Scientist: The target is a hydrogenase maturation protein from Desulfobulbales: MKRKSLVCGIGNPMLKDDRAGIEVAERISRSSLPVDVEIIYGVGFEVNDKIMGYEDVIIIDAAKVGYPGGTITEVTIDDIFADHLLATSHAVTLGSTLKVGYDLFPEEMPPRLRILLIEAEDYFEFTRECSPSVEKAIGEVVDMIHSHFAEISVPA

The starting nanobody, numbered sequentially along its chain, is: QVQLQESGGGLVQAGGSLRLSCAASGQTDGIWLMGWFRQAPGKEREFVALIDVSSGRTYYADSVQGRFTISRDNAETTVYLQMNSLKPEDTAVYYCAAVRNLSDIPLDYYLYWGQGTQVTVSS

The two are predicted to dock like this:
């Protein structure tokens, strides 16, 4: 029996905009939404391990691919490999990790997966504060997550 | 291209131990995940153990947790599965798997399998 819902934030908590996914997850964990929250400090098999057994998963990670900072991009695994900018970025590591999960564990991996990427402006500073553009994007993603689970909580 | 060669299978009595080996050769740069799956006759392939090569983290199926240990040779791309307290239910063909990250153009394949090694546990 699968658990219902998970919000998963990926990033480094001390590298400015690279914490964007973590900050989203932290805000969701403090909210009243009835969802599980996981925070992961890097892309590896742990991502697959944490999301297996859930029906509905939202992953939030930072990207640095050349869009304006704070750009929010929703992608599928296939989009990562088809988009030239994403295919040459660290998002390819997340995409290939997830693909491995579905190839090896098709029954355990979530049937519904959303991946939200927040474009970083700067992640070289050792700080817990994000850039203003990324702070705005974090708030927007939190709102998107609230809307997503509001739709699921109310039967159609 | 990556080649995986398993060894160490055989016949053992219940309660016994075996150690499986899987040696990777070829384009082994970029392998970040290696592990073991098994398939008994008439059953689907099932997960046994994985090791994330970069972090060293290990993952086990519930049915083998505490009995099996996956490990890696630091000097080579070889992984081991130490199987202790073996049960007749562990009887299967054990397959090594490896995952290699995307390389530059041309795009390489992600997932490689060995040919398998038979493990038989008698009552």
């Amino acid at each position: 029996m699968k658990r219902k819902s998970l919000v998963c934030g990926i990033g480094n908590p001390m590298l400015k905009d690279d914490r964007a996914g973590i900050e989203v997850a932290e805000r969701i964990s403090r909210s009243s939404l009835p969802v599980d929250v996981e925070i992961i400090y890097g892309v590896g098999f742990e991502v697959n391990d944490k999301i297996m057994g859930y029906e509905d998963v939202i992953i939030i990670d930072a990207a640095k691919v050349g869009y304006p900072g704070g750009t929010i991009t929703e992608v599928t695994i296939d989009d990562i490999f088809a988009d030239h900018l994403l295919a040459t970025s660290h998002a390819v590591t997340l995409g290939s990790t997830l693909k491995v999960g579905y190839d090896l564990f098709p029954e355990e991996m979530p049937p519904r997966l959303r991946i939200l990427l927040i474009e970083a402006e700067d992640y070289f500073e050792f700080t817990r504060e994000c850039s203003p553009s990324v702070e705005k994007a974090i708030g927007e993603v939190v709102d998107m997550i609230h809307s997503h689970f509001a739709e699921i909580s109310v039967p159609a | 291209q990556v080649q995986l060669q398993e060894s160490g299978g055989g016949l053992v009595q219940a309660g016994g131990s075996l150690r499986l080996s899987c040696a990777a050769s070829g384009q082994t740069d970029g392998i970040w995940l290696m592990g073991w799956f098994r398939q008994a006759p008439g059953k689907e392939r099932e997960f046994v153990a994985l090791i994330d090569v970069s972090s060293g983290r290990t993952y086990y199926a519930d049915s083998v947790q505490g009995r099996f240990t996956i490990s890696r040779d630091n000097a080579e791309t070889t992984v081991y599965l130490q199987m202790n307290s073996l049960k007749p239910e562990d009887t299967a063909v054990y397959y090594c798997a490896a995952v290699r990250n995307l390389s530059d153009i041309p795009l390489d394949y992600y997932l490689y399998w060995g040919q398998g090694t038979q493990v038989t546990v008698s009552s």

Colleague: None of these binders has been made or assayed; structures and binding effects alike are predictions.

Scientist: The first round makes N101Q and D108S in the binder's CDR3. Asn101 grazes target Ser96, and Asp108 has no steady partner. Does the pair improve binding?

Colleague: Yes, predicted binding improves, and both mutations enter the baseline. Gln101 still grazes target Ser96, while Ser108 brushes target Phe81. Such light contacts don't explain the gain, and neither mutation can be credited alone.

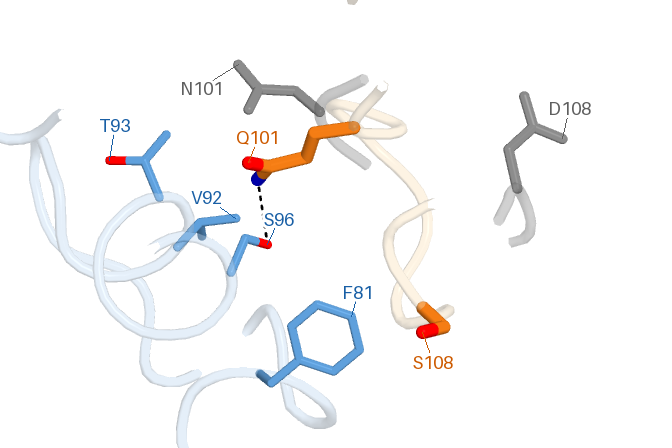
N101Q and D108S near target Phe81 and Ser96, with old side chains gray, new ones orange and target residues blue. Each close-up shows one of several predicted models, with close polar atoms joined by dashes; the text goes by what most predictions agree on, which may be fewer bonds.

Scientist: S108T and Y109R change that serine and its neighbor, which lies against target Lys99, Val100 and Asp103, hydrogen-bonding to the last. Do they strengthen or weaken the complex?

Colleague: They greatly weaken the modelled complex, leaving no reliable binding position. Arginine may sit poorly beside the target's positive Lys99, though the threonine could contribute.

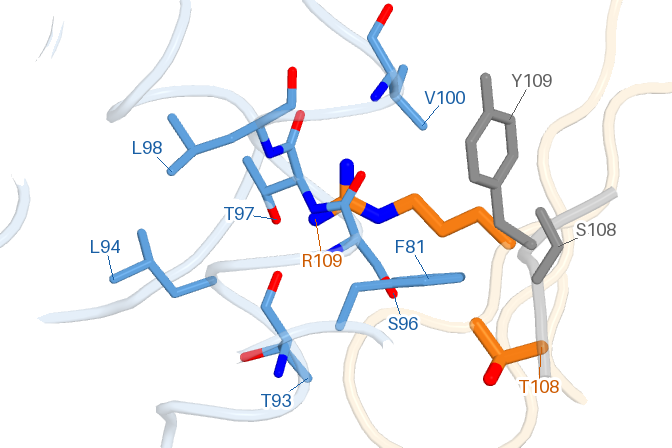
S108T and Y109R overlaid on the baseline pose, near target Phe81, Ser96 and Val100.

Scientist: In CDR2, Asp52 hydrogen-bonds to the backbone of target Phe45. Would D52I count as affinity maturation?

Colleague: No, predicted affinity erodes sharply, and the binder's placement becomes uncertain. Isoleucine's side chain cannot hydrogen-bond, so it probably leaves that backbone group unsatisfied.

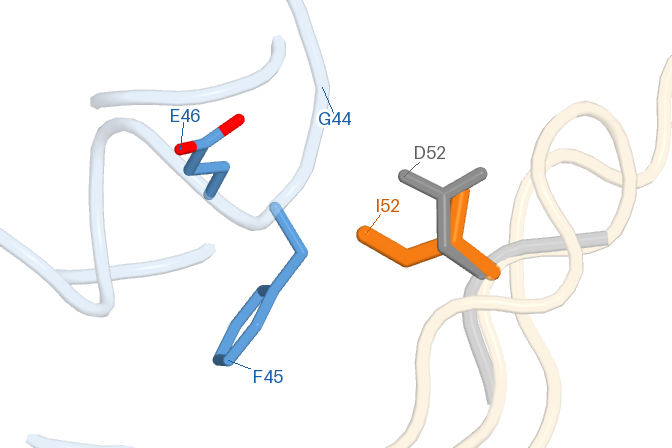
D52I overlaid on the baseline pose, beside target Gly44, Phe45 and Glu46.

Scientist: Leu33 in CDR1 rests against target Phe45. Is the L33M variant a stronger or weaker binder than the baseline?

Colleague: Much weaker in the prediction, with no convincing docking. Methionine is also hydrophobic, which suggests that leucine's particular shape matters against this ring.

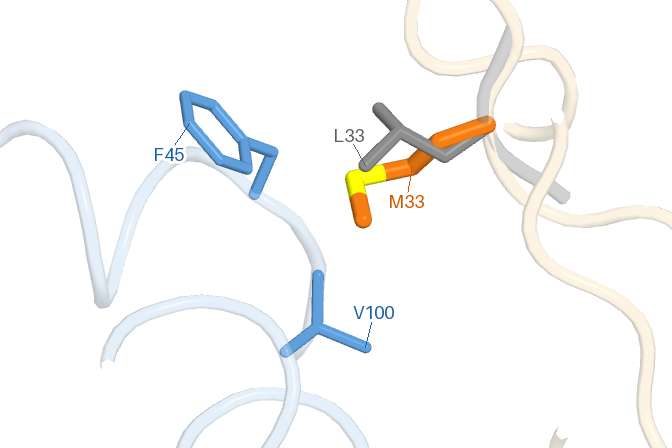
L33M superimposed on the baseline pose, with target Phe45 and Val100.

Scientist: R57P replaces a CDR2 arginine salt-bridged to target Glu46, and S108Y replaces the serine brushing target Phe81. Do they improve binding?

Colleague: No, computed binding is far worse, and no clear arrangement emerges. Proline cannot form the salt bridge and restricts the backbone, while tyrosine might crowd CDR3.

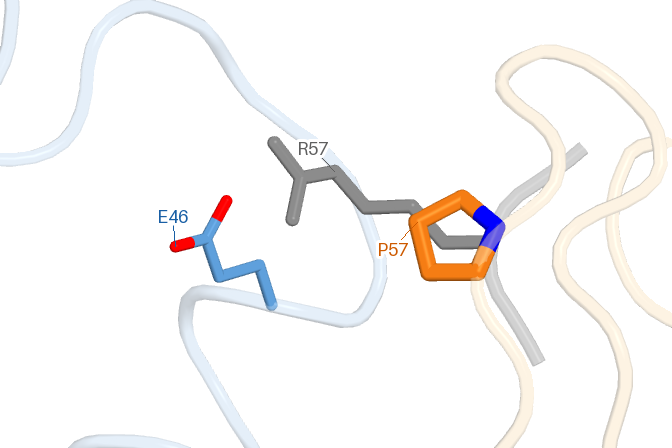
R57P beside target Glu46.

Scientist: L33V shortens the leucine on target Phe45, and L107F enlarges a CDR3 leucine that skims target Phe81. Is the complex strengthened or weakened?

Colleague: Severely weakened, by prediction, with no dependable pose. Valine may fall short of target Phe45, but its effect can't be separated from the added bulk in CDR3.

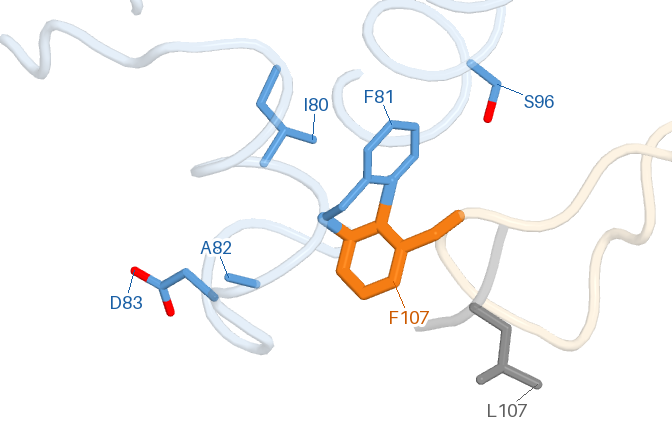
L107F near target Ile80, Phe81 and Ala82.

Scientist: Pro106 in CDR3 has no lasting target contact. Would P106G mature affinity?

Colleague: No, expected affinity stays about flat, so the baseline keeps proline. Gly106 just brushes target Phe81. The proline's rigidity seems dispensable.

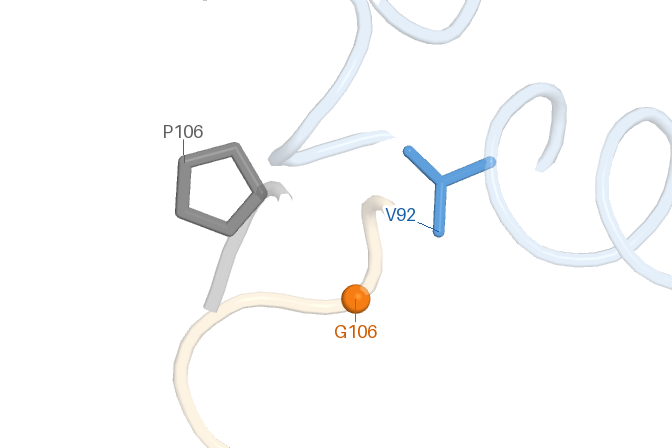
P106G near target Val92, with the old binder laid onto the new pose.

Scientist: R57Q and S108L revisit the arginine paired with target Glu46 and the serine near target Phe81. Is this binder stronger or weaker?

Colleague: It is predicted to be far weaker and can't be placed reliably. Glutamine is polar but neutral, so the lost charge may matter, as may leucine's size.

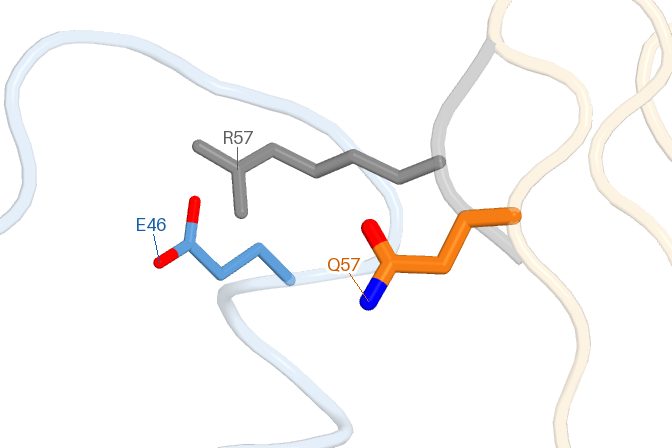
R57Q beside target Glu46.

Scientist: Now L107F comes with L111V. In CDR3, Leu107 skims target Phe81 and Leu111 leans on target Leu104. Does binding improve?

Colleague: No, modelled binding gets much worse, without a settled pose. Both variants carrying L107F fare badly, which casts suspicion on it, but neither isolates it.

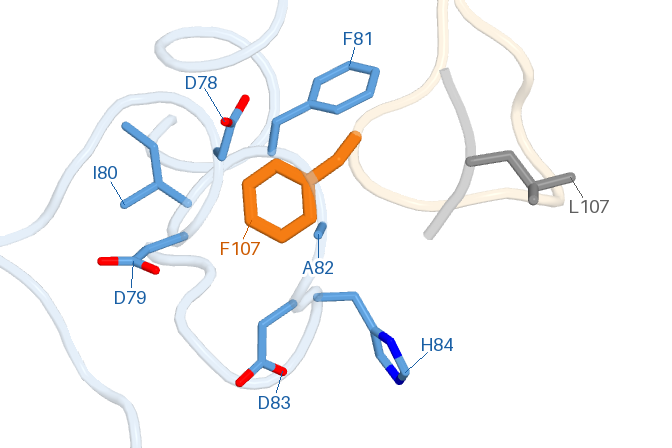
L107F overlaid on the baseline pose, along target Asp78 through His84.

Scientist: P106W puts a large ring where the binder's proline has no steady partner. Does it strengthen or weaken the complex?

Colleague: It weakens the predicted complex. Trp106 reaches target His84, but binder Trp32 loses target Val100. The new contact may come at the expense of more useful hydrophobic packing.

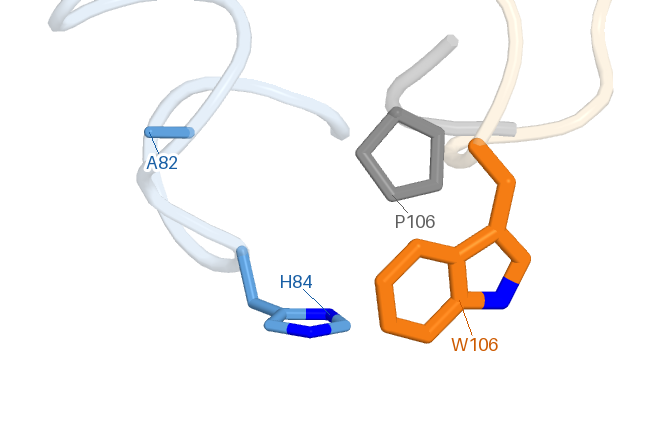
P106W with target Ala82 and His84.

Scientist: Take Y59K with Y109W. Tyr59 in CDR2 touches target Phe45 and Asp49 and hydrogen-bonds to the Glu46 backbone. Tyr109 meets target Phe81, Lys99 and Val100 and bonds to Asp103. Is this affinity maturation?

Colleague: No, computed affinity erodes badly, and the docking is unresolved. Each tyrosine combines ring packing with a hydrogen bond, which its replacement probably can't reproduce in the same geometry.

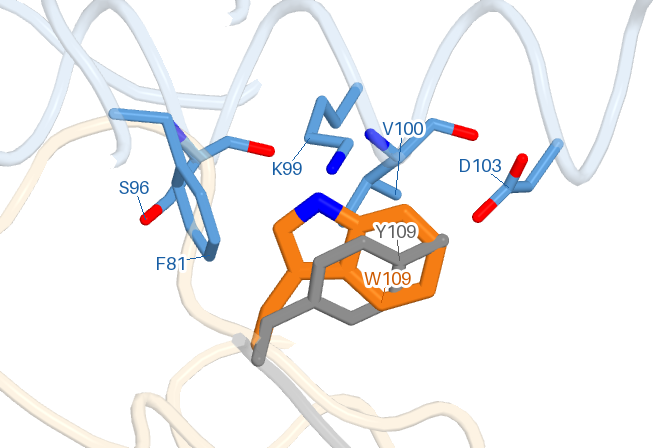
Y109W superimposed on the baseline pose, among target Phe81, Lys99, Val100 and Asp103.

Scientist: Val53 in CDR2 makes no regular contact with the target. Is the V53L variant stronger or weaker than the baseline?

Colleague: Stronger, as predicted affinity goes, so V53L joins N101Q and D108S in the baseline. Leu53 has no steady partner either, so its contacts don't explain the gain. It might support the loop carrying binder Asp52.

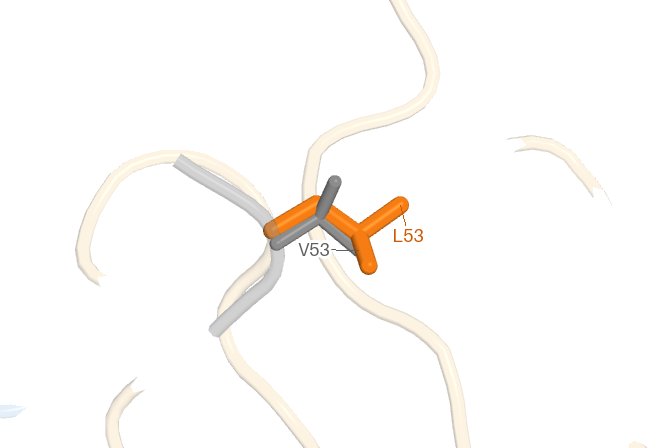
V53L, with no target residue close enough to draw.

Scientist: L33T changes the leucine against target Phe45, and P106L changes the unengaged proline. Do they improve binding?

Colleague: No, predicted binding is far worse, with no trustworthy placement. Smaller, polar threonine probably covers the ring poorly. Every replacement of binder Leu33 so far fits a need for its shape, although P106L may share the blame here.

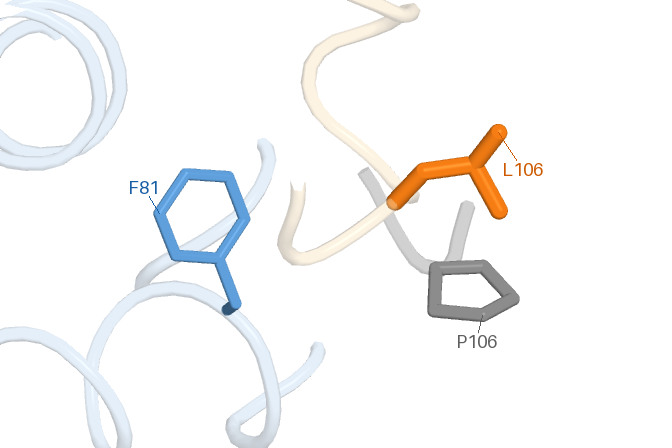
P106L overlaid on the baseline pose, near target Phe81.

Scientist: R57A and Y59Q replace the arginine bridging to target Glu46 and the tyrosine on target Phe45 and Asp49. Do they strengthen or weaken the complex?

Colleague: They are expected to weaken it greatly, and no definite pose remains. Giving up both a salt bridge and aromatic packing likely costs CDR2 much of its grip.

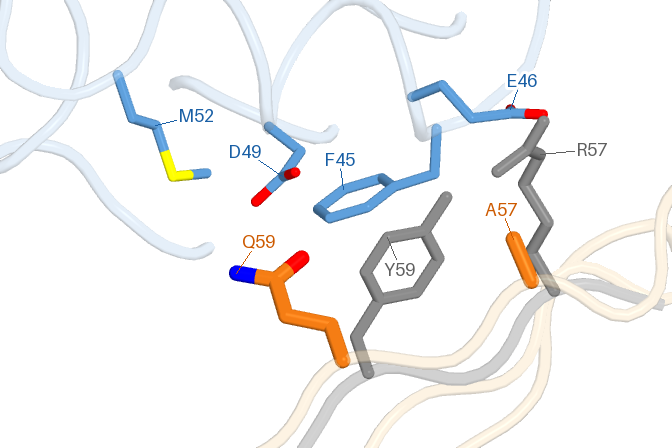
R57A and Y59Q with target Phe45, Glu46, Asp49 and Met52.

Scientist: In this baseline, binder Leu111 only grazes target Leu104. Would L111Y mature affinity?

Colleague: No, modelled affinity falls steeply, and the binding position is uncertain. Losing so light a contact hardly explains that; perhaps tyrosine is too bulky here.

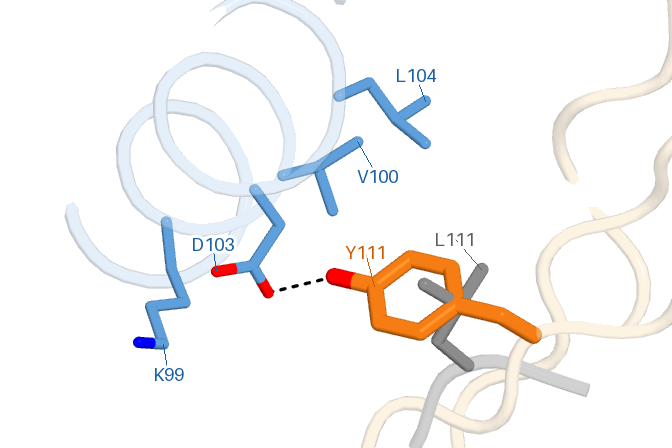
L111Y near target Lys99, Val100, Asp103 and Leu104.

Scientist: Y59R and Y109E put charges in place of the tyrosines hydrogen-bonded to target Glu46 and Asp103. Is that binder stronger or weaker?

Colleague: Weaker in the prediction, and its pose shifts. Arg59 touches target Phe45 and forms salt bridges with target Asp49 and Glu108, while Glu109 finds no steady partner. Binder Arg57 switches from target Glu46 to Asp49, binder Leu107 and Tyr110 gain target Lys99, and binder Gln101 loses its packing against target Ser96. The new contacts apparently don't repay what is lost.

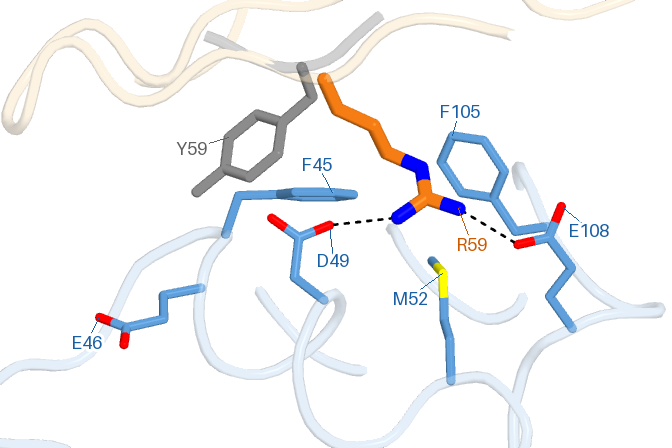
Y59R among target Phe45, Glu46, Asp49 and Glu108.

Scientist: Leu50 in CDR2 nestles against target Phe45 and Phe105. Does L50Q improve binding?

Colleague: No, computed binding is much worse, with no credible docking. A polar amide probably pays a price for leaving water to sit against these rings.

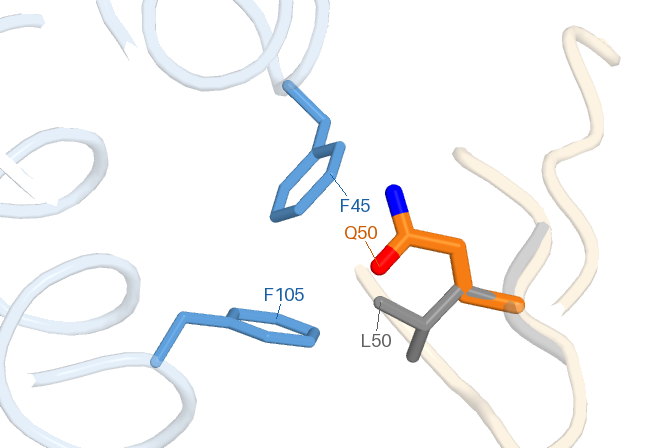
L50Q overlaid on the baseline pose, with target Phe45 and Phe105.

Scientist: Consider Q101L and I105D in CDR3. Gln101 now lies against target Thr93 and Ser96, hydrogen-bonding to the serine, while Ile105 has no stable contact. Do they strengthen or weaken the complex?

Colleague: They greatly weaken the predicted complex. Leu101 meets target Val92 instead, and Asp105 stays unengaged. Binder Phe37, Leu50 and Tyr109 lose target Leu104, Phe105 and Phe81, respectively. Either the missing hydrogen bond or the new charge could unsettle the wider interface.

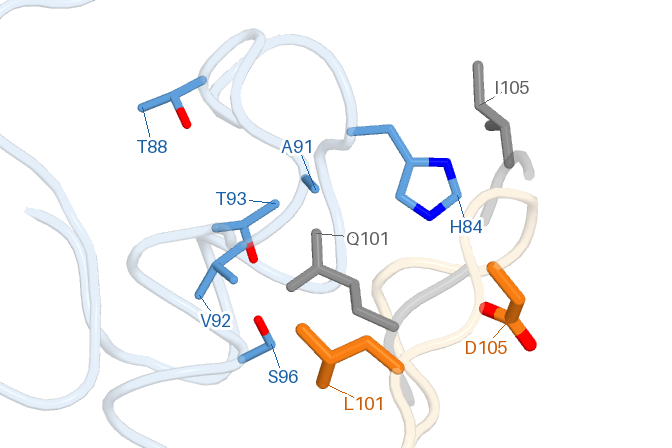
Q101L and I105D near target His84, Val92, Thr93 and Ser96.

Scientist: Which design comes out best overall?

Colleague: The one carrying V53L, N101Q and D108S. It is predicted to bind far better than the start, with moderate confidence in its interface: QVQLQESGGGLVQAGGSLRLSCAASGQTDGIWLMGWFRQAPGKEREFVALIDLSSGRTYYADSVQGRFTISRDNAETTVYLQMNSLKPEDTAVYYCAAVRQLSDIPLSYYLYWGQGTQVTVSS

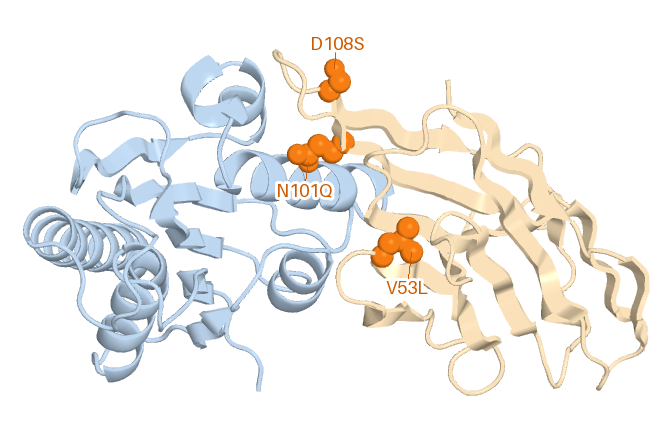
The final complex, with the target pale blue, the binder pale orange, and the V53L, N101Q and D108S side chains as orange spheres.

Scientist: What does this target want from a binder?

Colleague: The predictions favor closely fitted hydrophobic side chains: binder Trp32, Leu33 and Leu50 around target Phe45, binder Val99 on target Val100, and the binder's framework Phe37, Phe47 and Trp113 over target Leu104 and Phe105.

They also favor specific polar partners. On the binder, that means aspartate at 52 for the target backbone, arginine at 57 for target Glu46, glutamine at 101 for target Ser96, and tyrosines at 59 and 109 that both pack and hydrogen-bond. Among these, only Asp52 is changed alone, so the others are less certain. Leucine at 53 helps without a steady contact, and a small serine at 108 seems suitable, again judging from paired mutations.

They argue against reshaping binder Leu33, making position 50 polar, making position 52 hydrophobic, or adding large rings at 106 and 111. A new contact at the edge is no gain if it disturbs the packing already there.